The target is a YdhG-like domain-containing protein from Eubacteriales.

Target sequence: MKSKYTLKTQPTDKDPMQVIDSIPDEKKQADAKTLLDIFEKTVGKPPVVWGEKFIGYGTCKYRCASGYSGEIYATGFSVTKRKITLHLYLDEPELQSYLKRLGKTTSGKSCVYINKLADIDTSVLAEMLGKAMSYASKLSDKDA

Starting nanobody sequence (both chains are numbered sequentially): EVQLVESGGGLVQAGGSLRLSCVASGIISSFKYSAWYRQPPGNERDWVATISRKYVRYADSVKGRFTVSRDNAKNTLYLQMNSLEPEDTATYYCWDHKNRIWGQGTLVTVSS

The two are predicted to dock like this:
């Protein structure tokens, strides 16, 4: 049996700058603008807003153990007043190895969480982004 | 069906200027969020500049030398490139967020 459920998170035509301008905390808003520049410079792909506020770059196919599949951003970030979330595939050992160099972070399965950009080394972030894009490309090719 | 067509590329000596155009055909786009990217020979595509409703943003390598603008009446996005350097040699692409499409590119070659 194979499930064909499509994930609810979808790309939109929302203006990424309108999403960033709506962030109520000034420090988080400034960090989001800097992140937009870092991601665009490093990834070489345009930002797309997914769902309400996640700014994604590229696309990646995925397949769950249950059998359903879909497409989602390859990498990206979101910023709330409480935290910054970076989608960096931390369940991959190569990417996990960057965490000590990156700085003051917490992490989930695939994501890095930070309070502010000043807590991390953005040059290390750029290295991680390059690796994350390469990994996302492998996932899409494998599932093709 | 919307297509983007870049033009204005060519060979120019270092220090020179070029103006690139990106014309959208088909339905009229607002060009609310559009961008220029470039791909140097043998390299990956790099971000150059973005124009949105309130902001214009530039990559550090082109800031002060390049200007992005748009003319909604002509459905055209422009990139004015001044003080060109050999490192600006690339195929330049426009991107339109609303339609999520790329143009075919226009080659810019800057000779020393």
């Amino acid at each position: 049996m194979k499930s064909k459920y499509t994930l609810k998170t979808q790309p939109t035509d929302k203006d990424p700058m309108q999403v960033i301008d709506s962030i109520p905390d000034e420090k988080k808003q400034a960090d989001a603008k800097t992140l937009l520049d870092i991601f665009e410079k490093t990834v070489g792909k345009p930002p797309v807003v997914w769902g309400e506020k996640f700014i994604g770059y590229g696309t990646c196919k995925y397949r769950c153990a249950s059998g359903y599949s879909g497409e989602i951003y390859a990498t990206g970030f979101s910023v709330t007043k409480r935290k910054i979330t970076l989608h960096l595939y931390l369940d991959e050992p190569e990417l996990q190895s960057y965490l000590k160099r990156l700085g003051k972070t917490t992490s989930g399965k695939s994501c890095v969480y930070i309070n502010k950009l000043a807590d991390i080394d953005t040059s290390v972030l750029a290295e991680m982004l390059g690796k994350a894009m390469s990994y996302a490309s492998k996932l899409s090719d494998k599932d093709a | 069906e919307v297509q983007l067509v870049e033009s204005g590329g060519g060979l120019v000596q270092a220090g020179g200027s070029l103006r690139l155009s990106c014309v959208a055909s088909g339905i009229i786009s607002s060009f609310k969020y559009s961008a220029w990217y470039r791909q140097p020979p043998g390299n990956e595509r790099d971000w150059v500049a973005t124009i949105s409703r309130k902001y214009v943003r530039y990559a550090d390598s082109v800031k002060g030398r390049f200007t992005v603008s748009r003319d909604n009446a002509k459905n055209t996005l422009y990139l004015q490139m001044n003080s060109l350097e050999p490192e600006d040699t690339a195929t330049y692409y426009c991107w339109d967020h609303k339609n999520r499409i790329w143009g075919q590119g226009t080659l810019v070659t800057v000779s020393s």

Every structure and outcome here is a computed prediction, with no binding measurements behind it.

## Round 1: H97N

Problem: The binder's His97, in CDR3, touches target Asp13, Lys14 and Pro16 and hydrogen-bonds to the Lys14 backbone. Is H97N worth keeping?

Solution: Yes, predicted binding improves greatly, and this becomes the incumbent. Asn97 keeps Pro16 but bonds to the target's Pro47 backbone instead. Binder Trp95 gains target Val48, and binder Arg100 and Asp60 gain polar contacts. The smaller amide probably lets CDR3 settle more snugly.

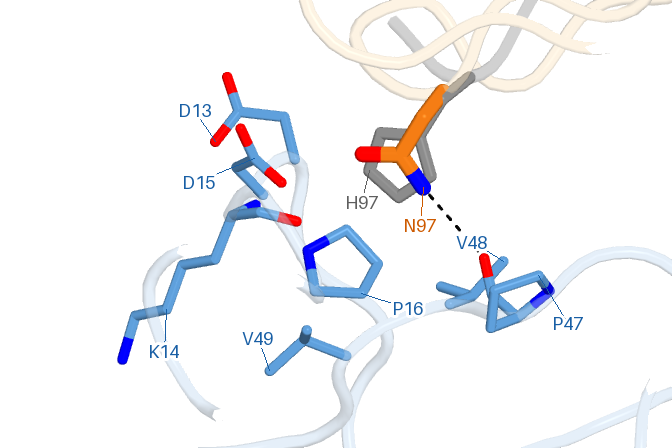
H97N near target Lys14, Pro16 and Pro47, with the old side chain gray, the new one orange and target residues blue. In every panel, a dashed line is a polar contact in that particular model; only those that persist from model to model count as bonds in the text.

## Round 2: K98Y and R100L

Problem: In CDR3, Lys98 forms a salt bridge with target Asp13, while Arg100 touches target Pro11 and Val48 and bonds to the Thr12 backbone. Would K98Y with R100L compromise the binder's hold?

Solution: Yes, the predicted hold loosens. Tyr98 still touches Asp13 and Leu100 keeps Val48, but both polar links disappear, which may explain the decline.

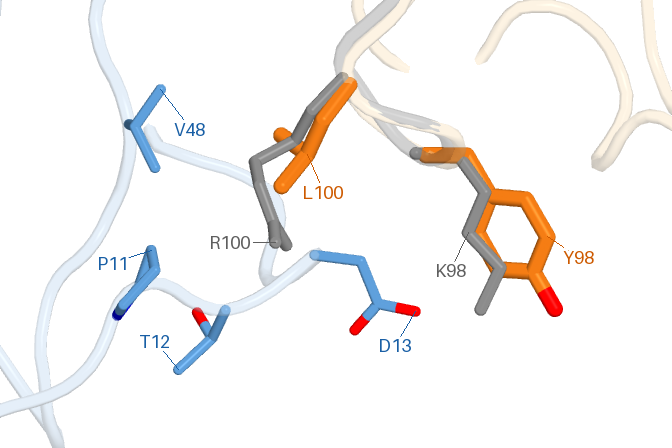
K98Y and R100L near target Pro11, Thr12, Asp13 and Val48.

## Round 3: Y33R, W95N and K98R

Problem: Tyr33, in CDR1, lies against target Asp15, Pro16, Met17 and Pro47 and hydrogen-bonds to Glu40. In CDR3, Trp95 covers target Pro46 and Val48, and Lys98 pairs with Asp13. Can you order Y33R, W95N and K98R together without losing binding?

Solution: No, predicted binding drops sharply, and no reliable pose emerges. Stripping two aromatic rings from a proline-rich surface is a plausible cause.

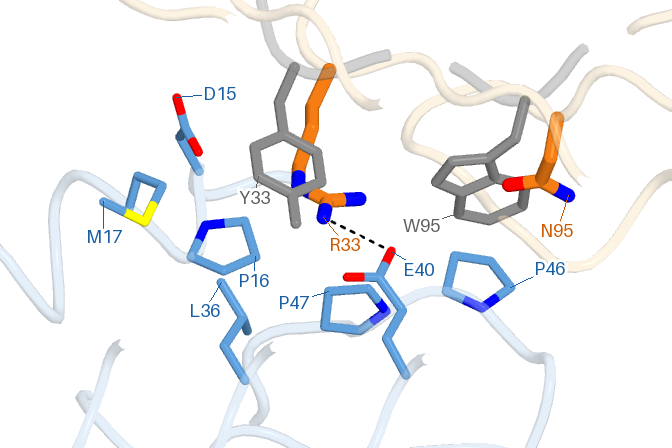
Y33R and W95N near target Pro16, Glu40, Pro46 and Pro47.

## Round 4: Y33D and Y55R

Problem: Tyr33 covers the target's Pro16 patch, while Tyr55, in CDR2, touches target Met17 and bonds to Asp21 and Lys33. Does Y33D with Y55R weaken binding?

Solution: Yes, severely in the prediction. Asp33 loses the ring's contacts and approaches negatively charged target Asp15. Arg55 pairs with target Asp21 but sits near positive Lys33. Repulsion and lost packing probably both contribute.

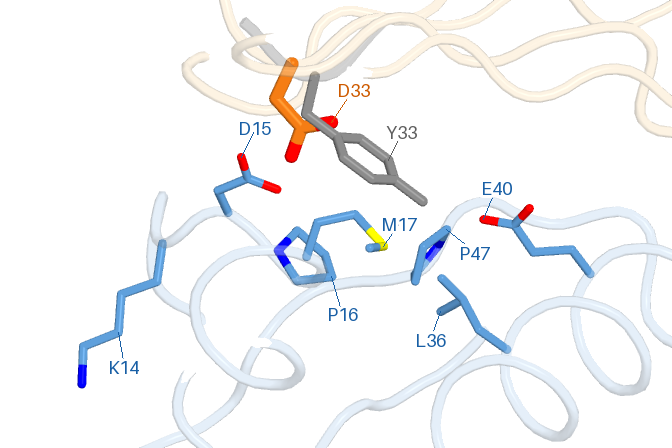
Y33D near target Asp15, Pro16, Met17 and Glu40.

## Round 5: Y33W, K54S and V56I

Problem: Tyr33 spans target Met17 and Glu40 as well as two prolines. In CDR2, Lys54 only grazes target Asp21, and Val56 has no lasting contact. Is binding lower or higher after Y33W, K54S and V56I?

Solution: It is predicted to be much lower. Trp33 keeps target Asp15, Pro16 and Pro47 but loses Met17 and Glu40, and binder Arg57 also loses its Glu40 bridge. Ser54 and Ile56 make no stable contacts, so the bulkier ring is the likeliest culprit.

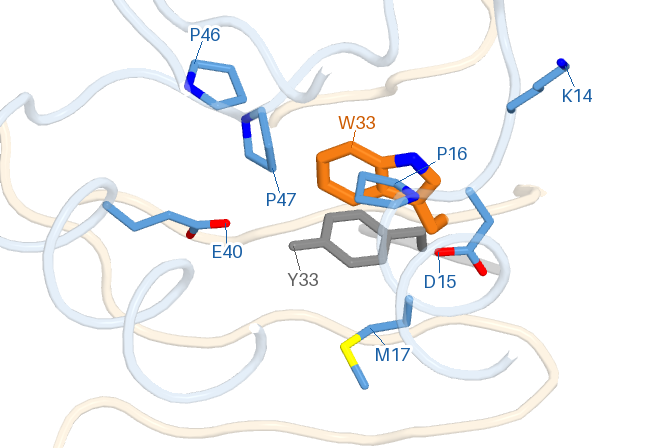
Y33W near target Pro16, Met17, Glu40 and Pro47.

## Round 6: Y33N, Y55F and R100Q

Problem: Tyr33 bonds to target Glu40, Tyr55 to target Asp21 and Lys33, and Arg100 to the target's Thr12 backbone. If Y33N, Y55F and R100Q were adopted, would they be worth keeping?

Solution: No, predicted binding declines steeply. Asn33 merely brushes target residues 14 to 16. Phe55 touches target Met17 and Asp21 without hydrogen bonds, and Gln100 keeps the Thr12 bond but loses Pro11 and Val48. Reduced nonpolar contact may be the main cost.

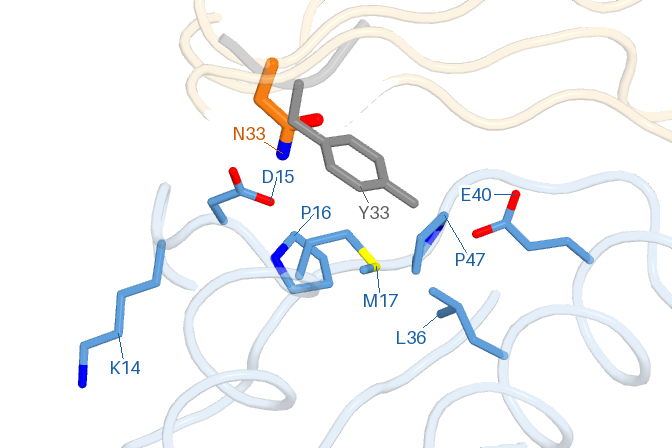
Y33N near target Lys14, Asp15 and Pro16.

## Round 7: Y33Q, S52K and N97V

Problem: Tyr33 and CDR2's Ser52 both touch target Met17, while Asn97 meets target Pro16 and the Pro47 backbone. Would Y33Q, S52K and N97V loosen the binder's grip?

Solution: Yes, the predicted loss is large, with no dependable pose to inspect. Glutamine lacks a ring, lysine adds bulk and charge, and valine's side chain cannot hydrogen-bond. Any of these could matter.

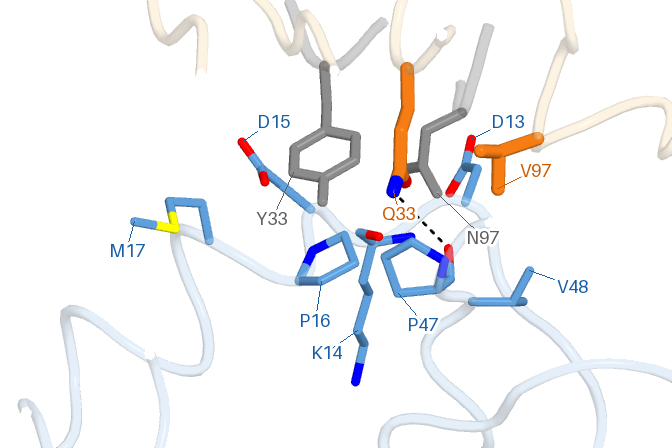
Y33Q and N97V near target Pro16, Met17 and Pro47.

## Round 8: S52D, K54S and Y55R

Problem: Within CDR2, Ser52 touches target Met17, Lys54 skims Asp21, and Tyr55 contacts Met17, Asp21 and Lys33. Can you order S52D, K54S and Y55R without worrying about binding?

Solution: Yes, predicted binding improves, and all three enter the incumbent. Asp52 keeps target Met17, which Ser54 lightly touches. Arg55 now bridges to target Asp37, unlike in round 4, and binder Arg53 takes up Asp21. The loop appears better matched to the acidic helices, though the credit cannot be divided.

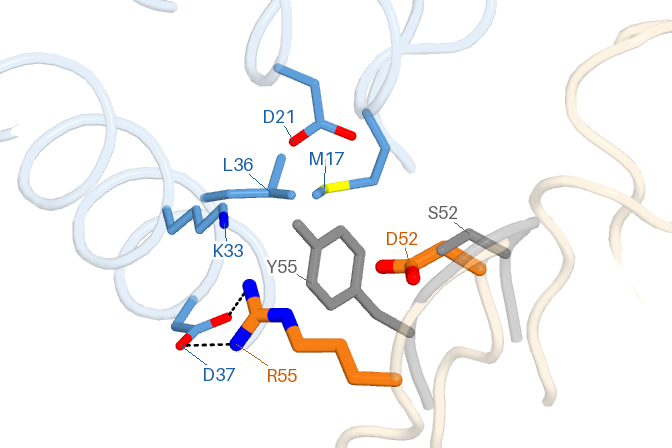
Y55R and S52D near target Met17, Asp21 and Asp37.

## Round 9: R53I and W95Y

Problem: Arg53, in CDR2, touches target Gln18 and pairs with Asp21. Trp95 rests on target Pro46 and Val48. Does R53I with W95Y weaken binding?

Solution: Yes, the predicted weakening is large. Ile53 hardly reaches Asp21, and Tyr95 keeps only Pro46. Binder Tyr37 and Asn97 also lose their bonds to the target backbone, suggesting that the disturbance spreads.

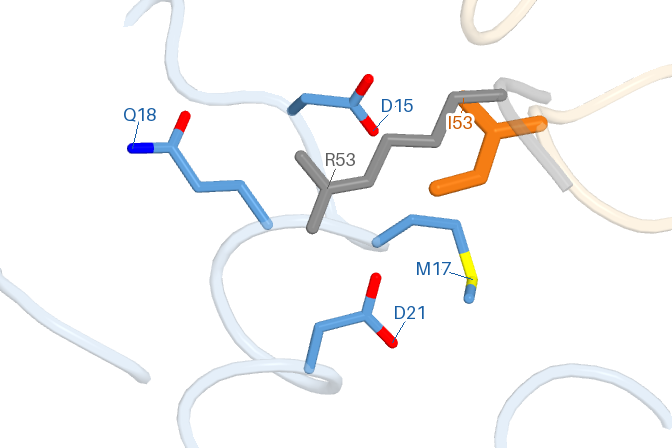
R53I near target Gln18 and Asp21.

## Round 10: W95M and K98L

Problem: Trp95 presents a broad ring to target Pro46 and Val48, and Lys98 offers a positive charge to Asp13. Does binding fall or rise after W95M and K98L?

Solution: It falls a long way in the prediction, and the pose becomes uncertain. Methionine lacks the flat face and leucine the charge, so staying hydrophobic is apparently not enough.

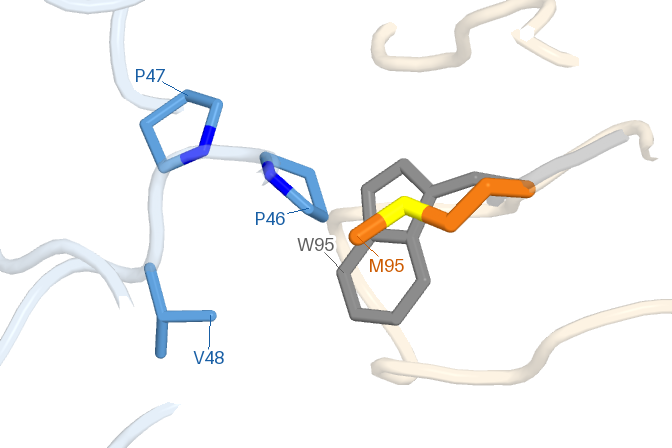
W95M near target Pro46, Pro47 and Val48, with the variant laid onto the earlier design's pose.

## Round 11: Y33W and D52S

Problem: Tyr33 now touches target Pro16, Met17, Leu36 and Pro47 and bonds to Glu40, while Asp52 touches Met17. Are Y33W and D52S worth adopting?

Solution: No, predicted binding is much poorer. Trp33 again settles on target Asp15, Pro16 and Pro47, and Ser52 bonds to Asp15. Both lose Met17, and binder Thr50 loses target Glu40. The echo of round 5 suggests that tryptophan fits badly here.

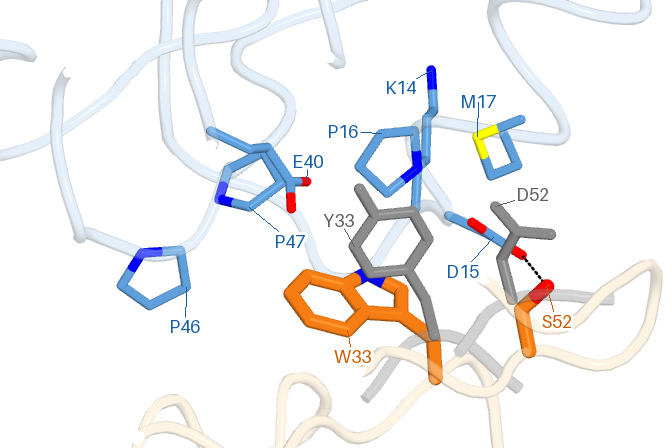
Y33W and D52S near target Asp15, Pro16, Met17 and Pro47.

## Round 12: R55K

Problem: Arg55 forms a salt bridge with target Asp37. Would R55K, which preserves the charge, compromise the hold?

Solution: Yes, the modelled hold weakens greatly. Lys55 finds no lasting partner, and binder Arg53 leaves target Gln18 and picks up Asp15. Arginine's longer reach and forked tip probably matter beyond its charge.

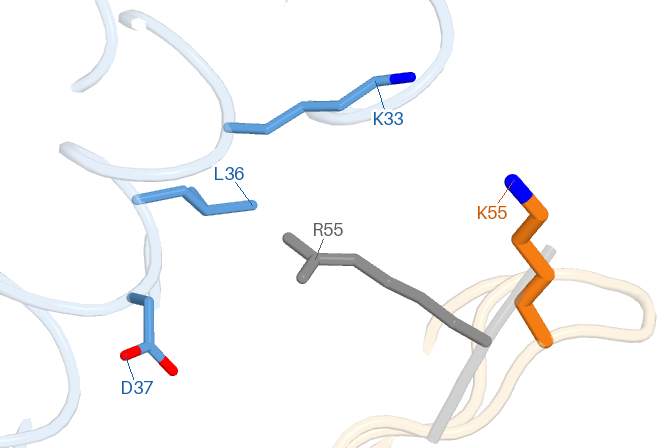
R55K near target Lys33, Leu36 and Asp37.

## Round 13: D52F and S54H

Problem: Asp52 sits against target Met17, which Ser54 just brushes. Can you safely order D52F with S54H?

Solution: No, binding is expected to drop heavily, and no convincing pose forms. Position 52 may lack room for a large side chain, which would also fit the lysine of round 7.

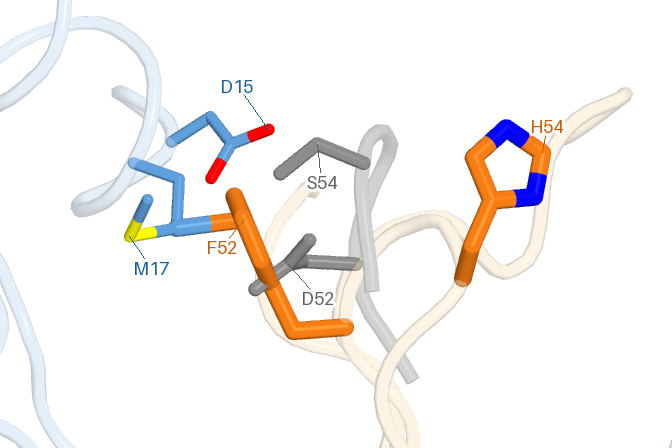
D52F and S54H near target Asp15 and Met17.

## Round 14: Y33F and V56I

Problem: Tyr33 lays its ring on target Pro16, Met17 and Pro47, reaches Leu36 and bonds to Glu40. Val56 has no stable target partner. Does Y33F with V56I weaken binding?

Solution: No, predicted binding strengthens, and both join the incumbent. Phe33 keeps Pro16, Met17 and Pro47 but gives up Leu36 and Glu40, while Ile56 stays clear of the target. The contacts do not explain the gain, but they suggest that the ring matters more than the hydroxyl.

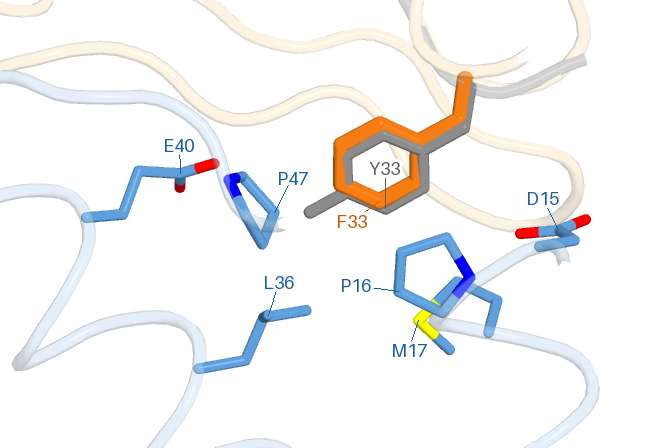
Y33F near target Pro16, Met17, Glu40 and Pro47.

## Round 15: F33Y, R53G and R55Y

Problem: Phe33 covers target Pro16, Met17 and Pro47. Arg53 touches target Met17 and Gln18 and pairs with Asp21, while Arg55 pairs with Asp37. Is binding lower or higher after F33Y, R53G and R55Y?

Solution: Lower, by prediction. Tyr33 regains target Leu36 and Glu40, and Tyr55 touches Met17 and Leu36, but Gly53 loses contact. Both salt bridges go, as does that between binder Arg57 and target Glu40, probably outweighing the added contacts.

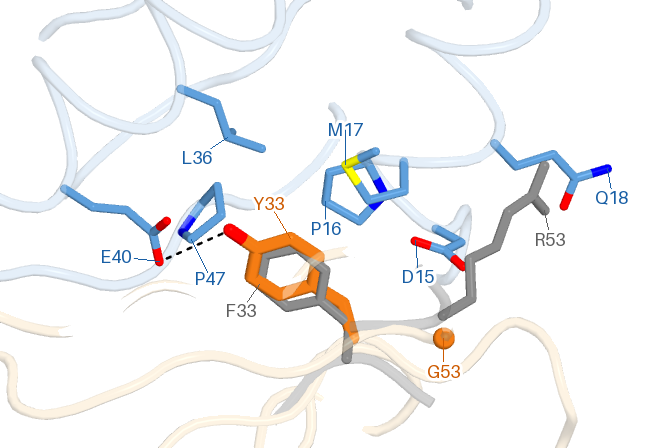
F33Y and R53G near target Met17, Gln18, Leu36 and Glu40.

## Round 16: S54R

Problem: Ser54 makes only glancing contact with target Met17. Would S54R be worth keeping?

Solution: Not especially, as predicted binding barely changes and the incumbent stays. Arg54 leans on target Met17 and pairs with Asp21 but lies near Lys33. Attraction and repulsion may roughly cancel.

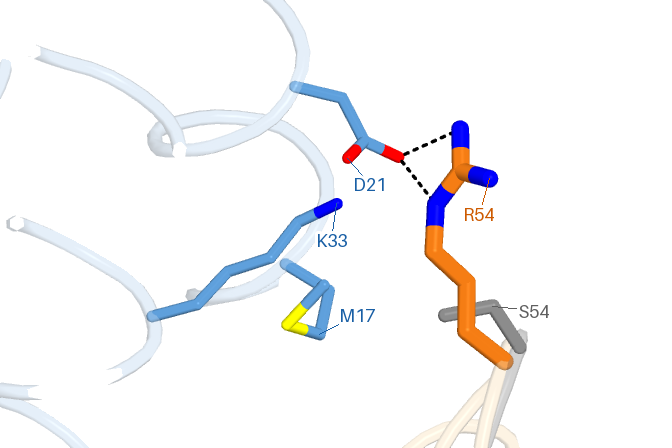
S54R near target Met17, Asp21 and Lys33.

## Round 17: F33L and W95L

Problem: Phe33 meets target Pro16, Met17 and Pro47, and Trp95 meets Pro46 and Val48. Would F33L with W95L compromise the hold?

Solution: Yes, drastically in the prediction. Leu33 has no persistent contact, Leu95 keeps only Pro46, and binder Tyr37 loses its bond to the target's Lys45 backbone. Leucine probably cannot replace the flat faces that aromatic rings offer to prolines.

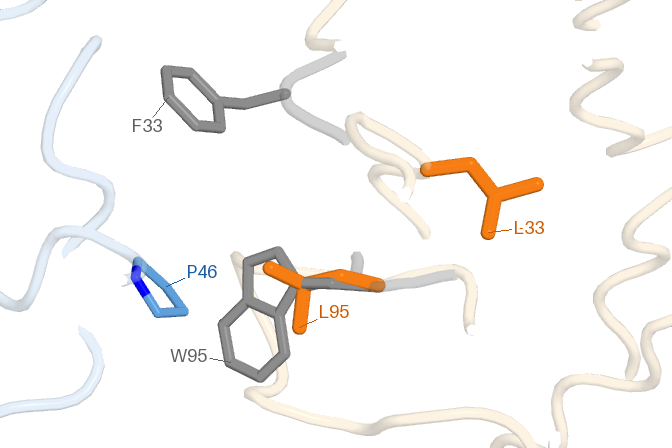
F33L and W95L with target Pro46, the old binder laid onto the new pose.

## Round 18: T50N and R53G

Problem: In CDR2, Thr50 hydrogen-bonds to target Glu40, and Arg53 contacts target Met17, Gln18 and Asp21. Can you order T50N with R53G without losing binding?

Solution: No, predicted binding drops markedly. Asn50 keeps the Glu40 bond, but Gly53 loses its partners. Binder Arg55 swings from target Asp37 to Asp21, and binder Asp52 nears the like-charged target Asp15. Arg53 may help organize this loop, although it is never changed alone.

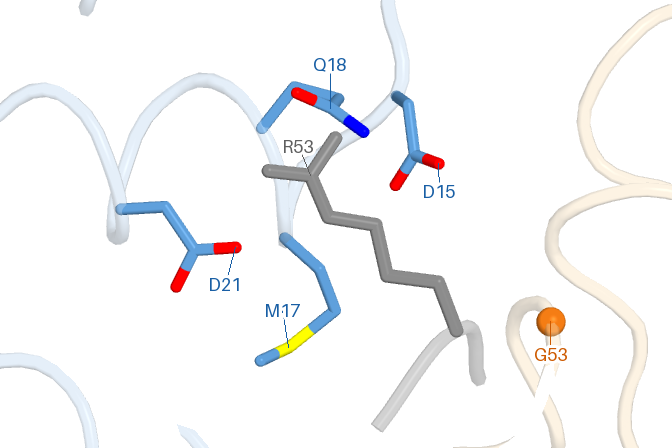
R53G near target Asp15, Met17, Gln18 and Asp21.

## What the target wants

The best design comes from round 14 and carries Y33F, S52D, K54S, Y55R, V56I and H97N. Its modelled interface is confident, and its predicted binding is far better than the starting nanobody's.

Final sequence: EVQLVESGGGLVQAGGSLRLSCVASGIISSFKFSAWYRQPPGNERDWVATIDRSRIRYADSVKGRFTVSRDNAKNTLYLQMNSLEPEDTATYYCWDNKNRIWGQGTLVTVSS

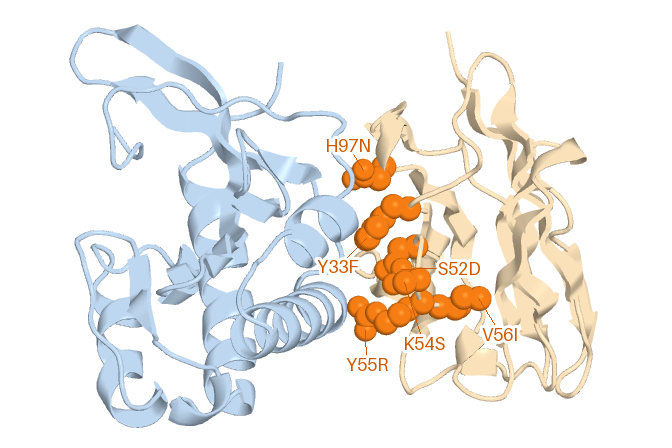
The final complex, with the target pale blue, the binder pale orange and side chains that differ from the start as orange spheres.

The predictions favor aromatic rings against the target's prolines. Binder position 33 suits phenylalanine or tyrosine over target Pro16, Met17 and Pro47. Binder Trp95 covers target Pro46 and Val48, supported at Pro46 by the untested framework residues Tyr37 and Trp102.

They also favor arginines facing the acidic helices: binder Arg53 for target Asp21, Arg55 for Asp37, and Arg57 for Asp37 and Glu40. In CDR3, binder Asn97 and Arg100 hydrogen-bond to the target backbone, and Lys98 pairs with target Asp13.

The predictions argue against lysine at binder position 55. With less certainty, since these substitutions come in groups, they also disfavor tryptophan or nonaromatic residues at 33, bulk at 52, and giving up Arg53 or Trp95.